Designing a nanobody against a SpoVT-AbrB domain protein

A tyrosine on one of the target's helices marks the binding site, with a methionine a turn away and a strand alongside. The target is a SpoVT-AbrB domain-containing protein from Thermoprotei, possibly a single domain of it. Every structure and binding outcome here comes from computation, and none from an experiment.

Target: MMKELRLKVKVDSKGRVTIPQHIRESLSIGTGTYFEMMVDFENKQIVLKPLIKGRSEGIVLDVVVKANTAKDLYEIMNTCIEGGYDIISFNCIHGEAYECTLSVYAIDEEQASKLRRLLHNYLRI

Starting nanobody: QVQLVESGGGSVQAGGSLRLSCAASGVLSRAVFTGWFRQAPGKQREFVAAIIGSGGSTYYADSVKGRFTITRDNAKNTMYLQMDSLKPEDTAVYYCNALGSNPYDGNGNYWGQGTQVTVSS

Predicted structure:
Amino acid sequence: MMKELRLKVKVDSKGRVTIPQHIRESLSIGTGTYFEMMVDFENKQIVLKPLIKGRSEGIVLDVVVKANTAKDLYEIMNTCIEGGYDIISFNCIHGEAYECTLSVYAIDEEQASKLRRLLHNYLRI
Amino acid sequence: QVQLVESGGGSVQAGGSLRLSCAASGVLSRAVFTGWFRQAPGKQREFVAAIIGSGGSTYYADSVKGRFTITRDNAKNTMYLQMDSLKPEDTAVYYCNALGSNPYDGNGNYWGQGTQVTVSS
């Protein structure tokens, strides 16, 4: 059973907090690690979950895609899931078509370079 | 690892209403896609409605726009599909779906078991 560790951290004038080194070491969090920040406005909480699963060497990619239908949006996201990518965010603006910014985590450079090929049908709109 | 359980299916006369529920073991607000698909006998599974992205924007198939409403209750970790003005062609097995993209909640494509909706003329 994992026990909860409680620490005081202070926000500085730039809105930054420090994750203490021994915590970063214990959780295998290295320089360049991306986090998902989850904000619970009702309970006034911020939860940070690292996007590493022990892989601080991965690559974050931002891709702009266009889709005509919500089915296309599903297919884009599912293609990423089946390809082994972690989707960090997926946000769309709907005009005549959906224009979406997709942020994904790729495990290495090979996977990162492959993504644009996997999504090429949606990059042409 | 997201587990999805649908409920609320049943039989109704044309013009009637039903509300489907999808209870999740994971946090639905963190899924990149949560939604409903349906499959009529002898037909391919088709998209019905979804909540996509961090802003929770809603999307609908043309065949259900104006009649169906998708919502999510984050406190109950439950997604709903309100189906109004039902037609016989809405008869299908309805499936709840979530695409999990968070490494801690499970990265994958998750489906419920399906719930039957039957609309009689």
């Amino acid at each position: 059973m994992m026990k909860e560790l409680r620490l005081k951290v202070k926000v500085d004038s730039k809105g930054r907090v420090t994750i203490p080194q021994h915590i970063r070491e214990s959780l295998s969090i290295g320089t360049g690690t991306y986090f998902e920040m989850m904000v619970d406005f009702e309970n006034k909480q911020i939860v940070l979950k690292p996007l590493i699963k022990g892989r601080s060497e991965g690559i974050v990619l931002d891709v702009v895609v266009k889709a005509n239908t919500a089915k296309d949006l599903y297919e884009i996201m599912n293609t990423c899931i089946e390809g082994g990518y972690d989707i960090i965010s997926f946000n769309c603006i709907h005009g005549e078509a959906y224009e979406c910014t997709l942020s994904v985590y790729a495990i290495d450079e090979e996977q990162a370079s492959k993504l644009r090929r996997l999504l090429h049908n949606y990059l042409r709109i | 690892q997201v587990q999805l359980v649908e409920s609320g299916g049943g039989s109704v006369q044309a013009g009637g209403s039903l509300r489907l529920s999808c209870a999740a073991s994971g946090v639905l607000s963190r899924a990149v896609f949560t939604g409903w698909f349906r499959q009529a006998p002898g037909k391919q599974r088709e998209f019905v409605a979804a909540i996509i992205g961090s802003g929770g924007s809603t999307y609908y198939a043309d065949s259900v726009k104006g009649r169906f409403t998708i919502t999510r209750d984050n406190a109950k970790n439950t997604m709903y599909l309100q189906m109004d003005s039902l037609k016989p062609e809405d008869t299908a097995v309805y499936y709840c779906n979530a695409l999990g993209s968070n490494p801690y909640d499970g990265n994958g494509n998750y489906w419920g078991q399906g719930t039957q909706v039957t609309v009689s003329s």

Residues are numbered sequentially along each chain, without an antibody numbering scheme. In the starting model, the binder's F33, F37 and L99 gather around that tyrosine, the target's Y74, while CDR3 reaches the strand carrying target I87. Mutations are always in the binder, and each variant is compared with the baseline, the best design so far.

1. What is the expected effect of V32L with L99F? Binding is likely impaired. In the baseline, binder V32 rests on target M77 and I87, and L99 on the helix residues Y74, M77 and N78. Both replacements are hydrophobic but larger, so crowding is plausible, though the variant has no reliable pose in which to check.

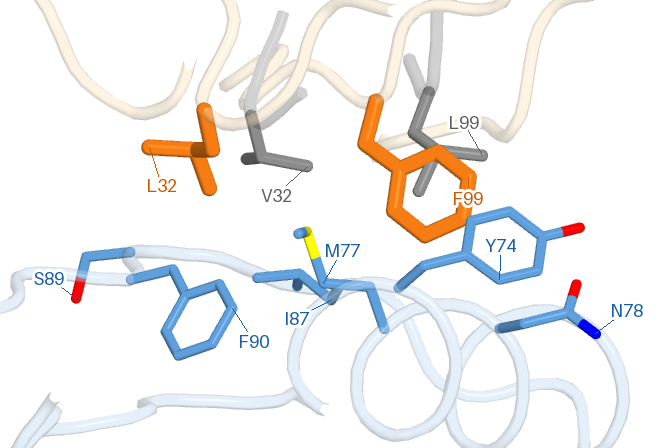
L99F and V32L near target Y74, M77 and I87, with old side chains gray, new ones orange and target residues blue. In every panel, a dashed line is a polar contact in that particular model; the description keeps to bonds found in a majority of the models.

2. Does N97Y with L99R bind more or less avidly than the baseline? Much less avidly, by prediction. Binder N97 only grazes target Y74, whereas L99 lies against the helix. Arginine would bring a charge into that largely nonpolar contact and tyrosine would add bulk beside it, but the model cannot place this variant with confidence.

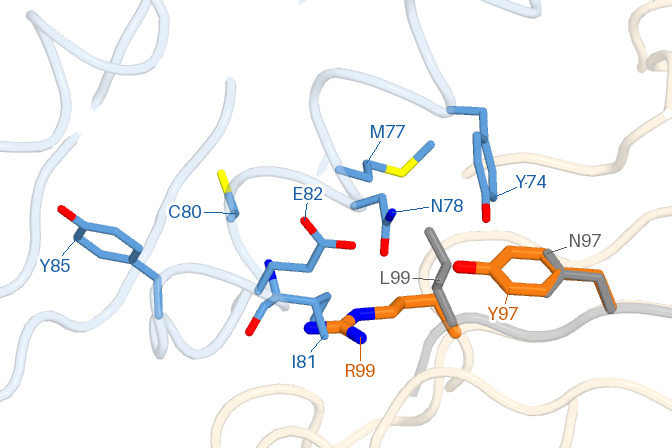
L99R and N97Y, laid onto the earlier design's pose, near target Y74, M77 and N78.

3. Tighter or looser after L99S with G108D? Far looser, the model predicts, and the pose becomes uncertain. Serine is probably too small and polar to replace leucine against target Y74 and M77. Aspartate also adds a charge where binder G108 skims target I81, so either mutation could be responsible.

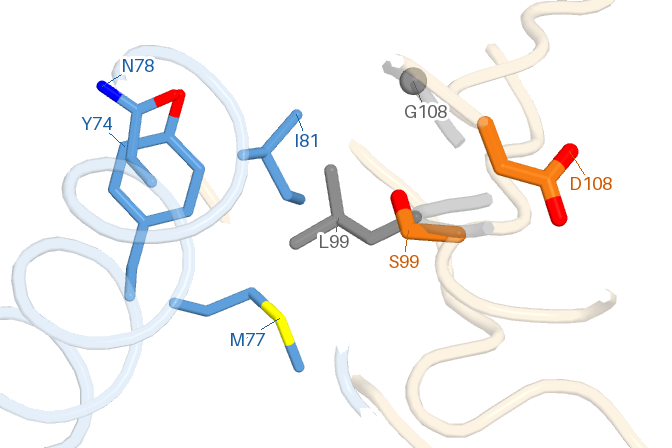
L99S and G108D near target Y74, M77, N78 and I81.

4. Would I regret ordering L99E with G100Y? Probably, as predicted binding falls steeply. Glutamate puts a carboxylate where leucine covers the target helix, and tyrosine replaces a glycine that just brushes target I81. No dependable pose emerges, but the variants so far suggest that this patch suits a medium-sized aliphatic side chain.

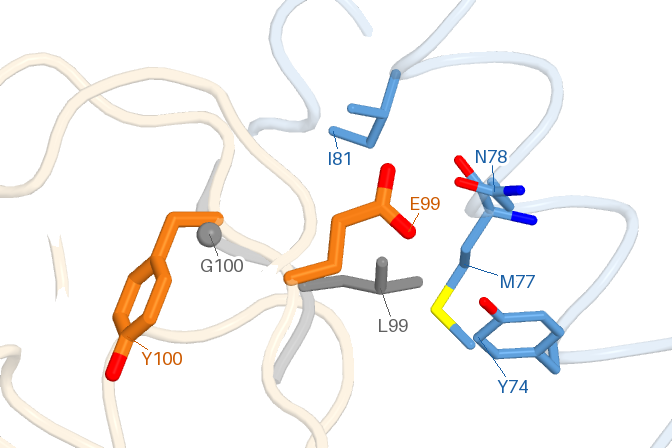
L99E and G100Y, laid onto the earlier design's pose, near target Y74, M77, N78 and I81.

5. How should N97I with P103L compare with the baseline? Binding is likely to be severely impaired. Binder N97 has little contact with target Y74, while P103 leans on target L51 and K53. Losing proline may loosen CDR3, although without a credible pose this remains a guess.

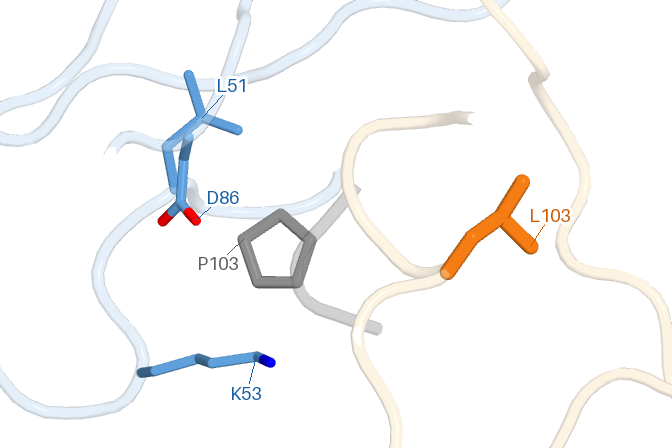
P103L, laid onto the earlier design's pose, near target L51, K53 and D86.

6. Is F33L with N109S a more or less avid binder? Far less avid, in the prediction. Binder F33 sits against target Y74 and M77, and N109 hydrogen-bonds to target Y74 and N78. Shortening both side chains could weaken packing and polar contacts on the same helix, but the new arrangement is unresolved.

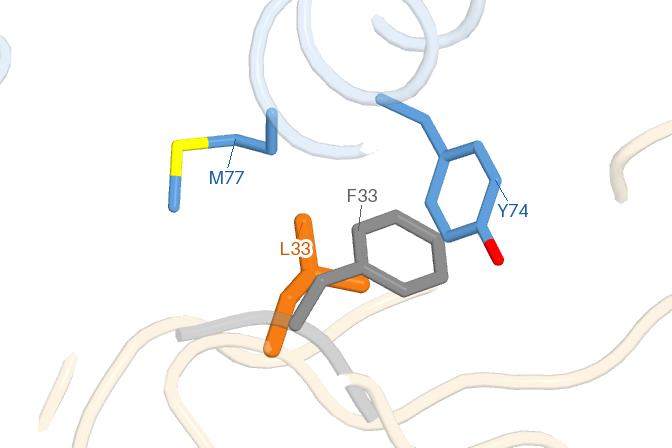
F33L beside target Y74 and M77.

7. Does Y59K with G108Y tighten or loosen the grip? It is predicted to loosen it greatly, leaving no convincing pose. The ring of binder Y59 covers target A70, L73 and Y98, a hydrophobic surface that lysine may suit poorly. Tyrosine in place of G108 also demands room near target I81.

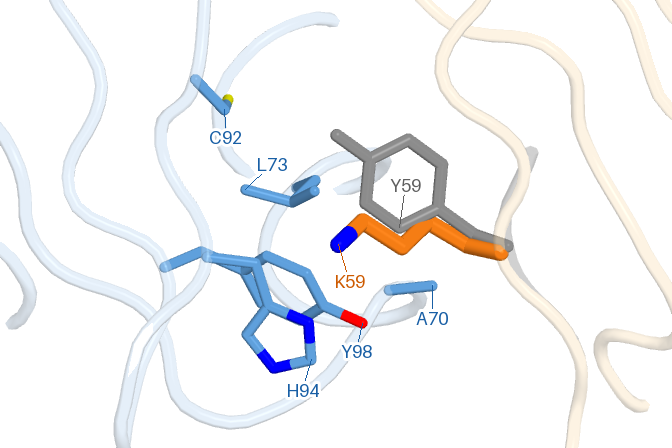
Y59K, laid onto the earlier design's pose, near target A70, L73 and Y98.

8. Is G100T with Y104S an order I would regret? No, predicted binding improves, and this becomes the baseline. Binder T100, like the glycine, hardly meets target I81, while S104 gives up the tyrosine's packing on target K49 and P50 and only grazes E36. Elsewhere, binder L99 gains packing on I81, N107 trades its hydrogen bond to target D86 for one to the I81 backbone, and P103 leaves target K53. The binder's framework N74 also reaches target F41. The benefit may come from CDR3 resettling, though neither mutation can be credited alone.

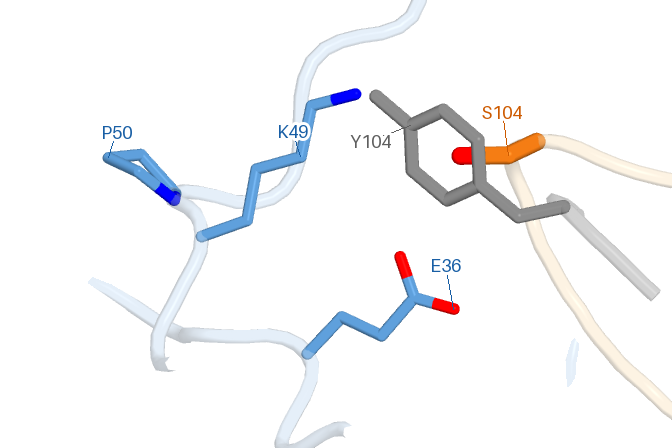
Y104S near target E36, K49 and P50.

9. What outcome is expected from S54D with T100P? Binding is likely much impaired. Binder S54 and T100 lightly touch target N91 and I81, respectively, and neither replacement keeps a steady contact. The pose shifts, binder N74 leaves target F41, and S101 loses both its packing and its backbone hydrogen bond at target I87. Proline may distort the loop just before that anchor.

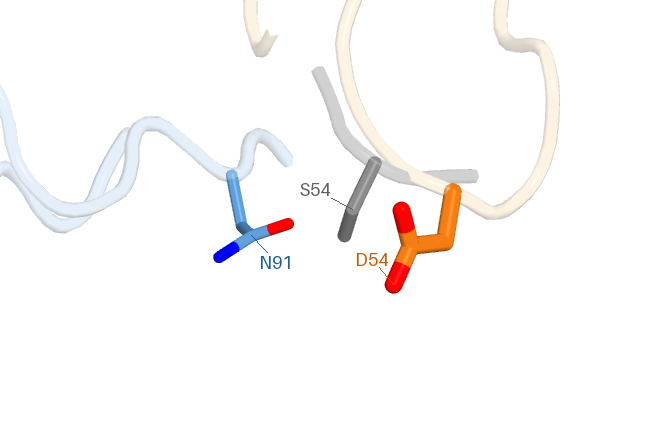
S54D near target N91.

10. Does S101N with N102M bind more or less avidly? More avidly, according to the model, and both mutations are carried forward. Binder N101 keeps the hydrogen bond to the target's I87 backbone and extends its packing from I87 to D86. M102, like the asparagine before it, only skims target E36 and D86. The broader strand contact may outweigh what is lost: binder L99 and N107 release target I81, and P103 releases L51.

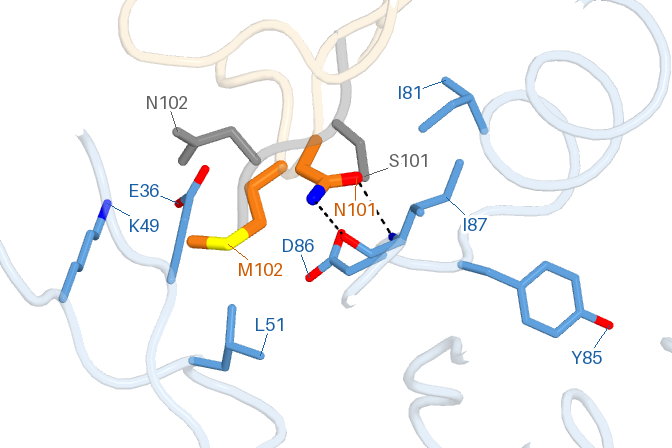
S101N and N102M near target E36, D86 and I87.

11. Tighter or looser with S29D and F33L? Much looser, by prediction. Binder L33 still lies on target Y74 and M77, as phenylalanine does, while position 29 moves from grazing target M38 and V39 to grazing K49. Binder N109 gains a hydrogen bond to target E82, and N74 loses target F41. These modest changes do not explain so large a drop.

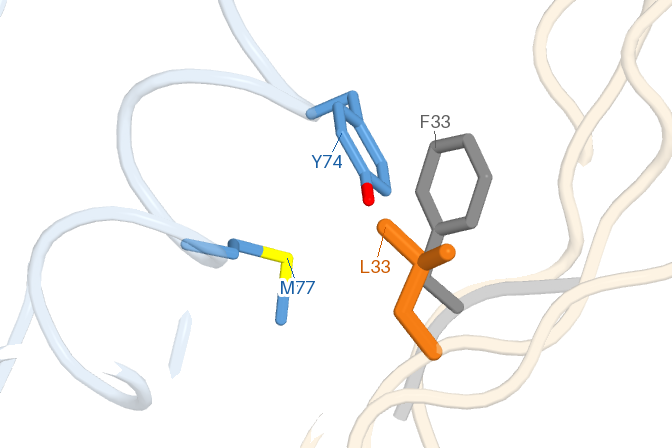
F33L against target Y74 and M77.

12. Would I regret choosing F33P with T100G? Probably, since computed binding is far worse and no trustworthy pose remains. Proline cannot readily reproduce the reach of binder F33 onto target Y74 and M77, and it constrains the CDR1 backbone. Restoring glycine near target I81 may also make CDR3 more flexible.

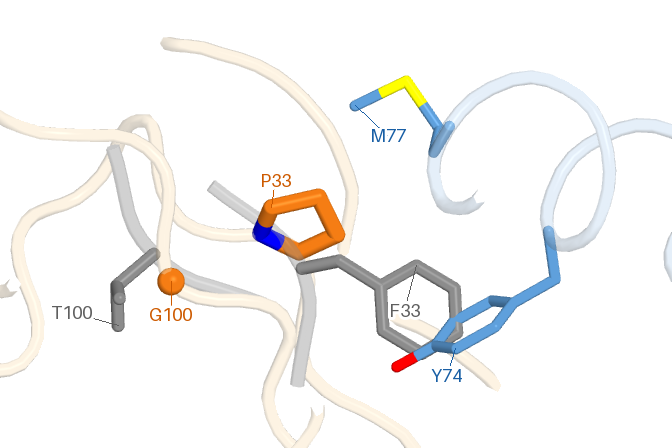
F33P near target Y74 and M77.

13. What should we expect from Y59T with L99F? Binding is likely to suffer badly. Binder T59 keeps contact with target Y98 and adds a hydrogen bond to it, but loses L73. F99 retains the leucine's helix contacts and adds target I81. However, the pose shifts: binder I52 gains target C92 and P103 regains L51, while F33 loses Y74, F47 loses K71 and I52 loses M77. Local gains seem to cost the wider fit along the helix.

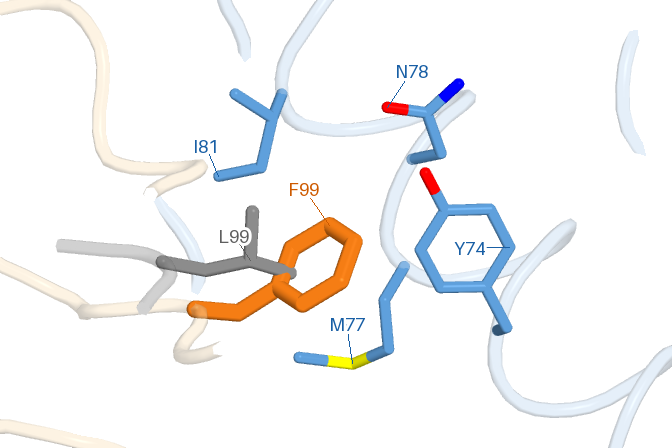
L99F against target Y74, M77, N78 and I81.

14. Is F33L with I52G more or less avid than the baseline? About equally avid, the model suggests, so the baseline stays. Binder L33 keeps target Y74 and M77, while G52 gives up L73 and M77 and merely brushes F90. Binder V32 and Y59 now pack on target F90, and F47 on Y74, which may compensate. Leucine at position 33 thus appears tolerable in some combinations.

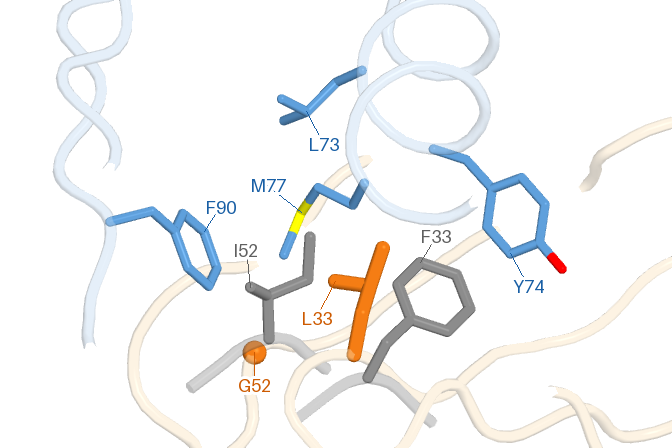
F33L and I52G near target L73, Y74, M77 and F90.

15. Tighter or looser after N97H with N101H? Far looser, in the model. Binder H97 packs on and hydrogen-bonds to target Y74, which asparagine scarcely reaches, but binder N109 loses its own bond to that tyrosine. H101 packs on target E36 and I87, giving up D86 and the hydrogen bond to the I87 backbone. The histidines may disrupt better-placed polar contacts than they provide.

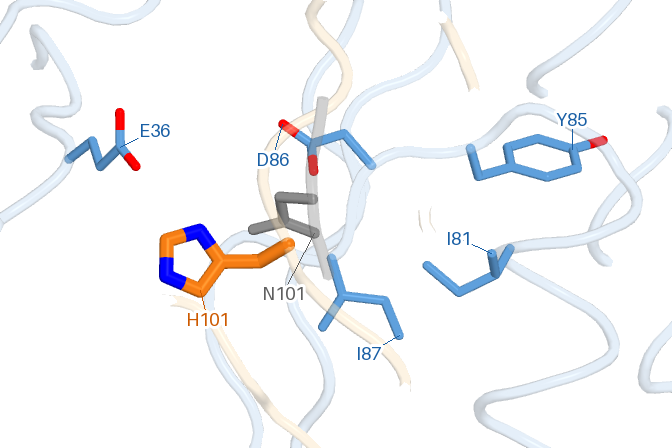
N101H near target E36, D86 and I87.

16. Is A31I with G53A something I would regret ordering? No, it improves predicted binding and becomes the baseline. Neither position contacts the target steadily, before or after. Binder S54, however, now packs on target S89 and hydrogen-bonds to the F90 backbone. The effect looks indirect, perhaps through the added side chains shaping CDR1 and CDR2.

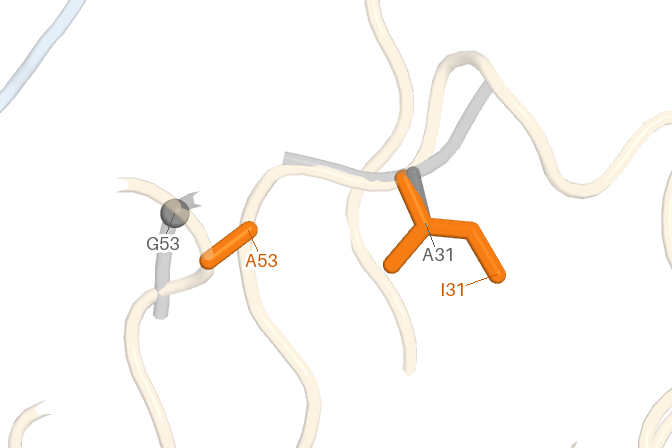
G53A and A31I, with no target residue close enough to be drawn.

The best design combines A31I, G53A, G100T, S101N, N102M and Y104S. It has a confidently modelled interface, in which binder M102 now packs on target I81 and bonds through its backbone to D86, and it is predicted to bind far better than the start.

Final nanobody: QVQLVESGGGSVQAGGSLRLSCAASGVLSRIVFTGWFRQAPGKQREFVAAIIASGGSTYYADSVKGRFTITRDNAKNTMYLQMDSLKPEDTAVYYCNALTNMPSDGNGNYWGQGTQVTVSS

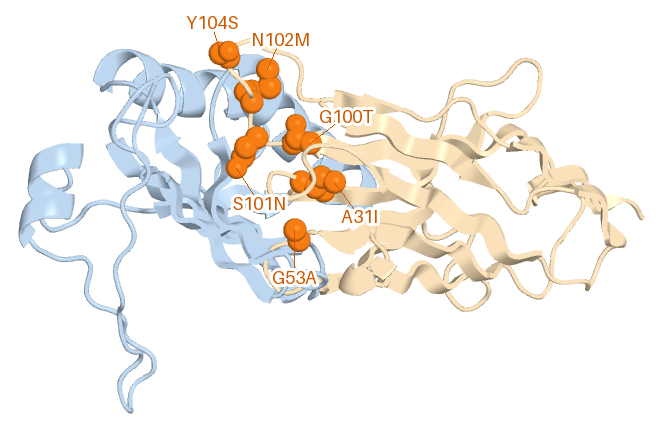
The final complex, with the target pale blue, the binder pale orange and the side chains that differ from the start as orange spheres.

What does this target want? The predictions favor hydrophobic cover over its helix around L73, Y74 and M77, supplied by binder V32, F33, F37, I52, Y59 and L99, with F47 on target A70 and K71. They favor keeping leucine at 99 and tyrosine at 59, while positions 33 and 52 can change together at little predicted cost. Small polar side chains complete the fit: binder N109 bonds to target Y74 and N78, N101 to the I87 backbone, and S54 to the F90 backbone.

The predictions disfavor variants with charged, small polar or aromatic replacements for binder L99, prolines at 33 or 100, larger residues at 108, or replacements for N97. They also disfavor those that lose the hydrogen bond to the target's I87 backbone. Because every variant carries paired mutations, these preferences are inferences rather than isolated effects.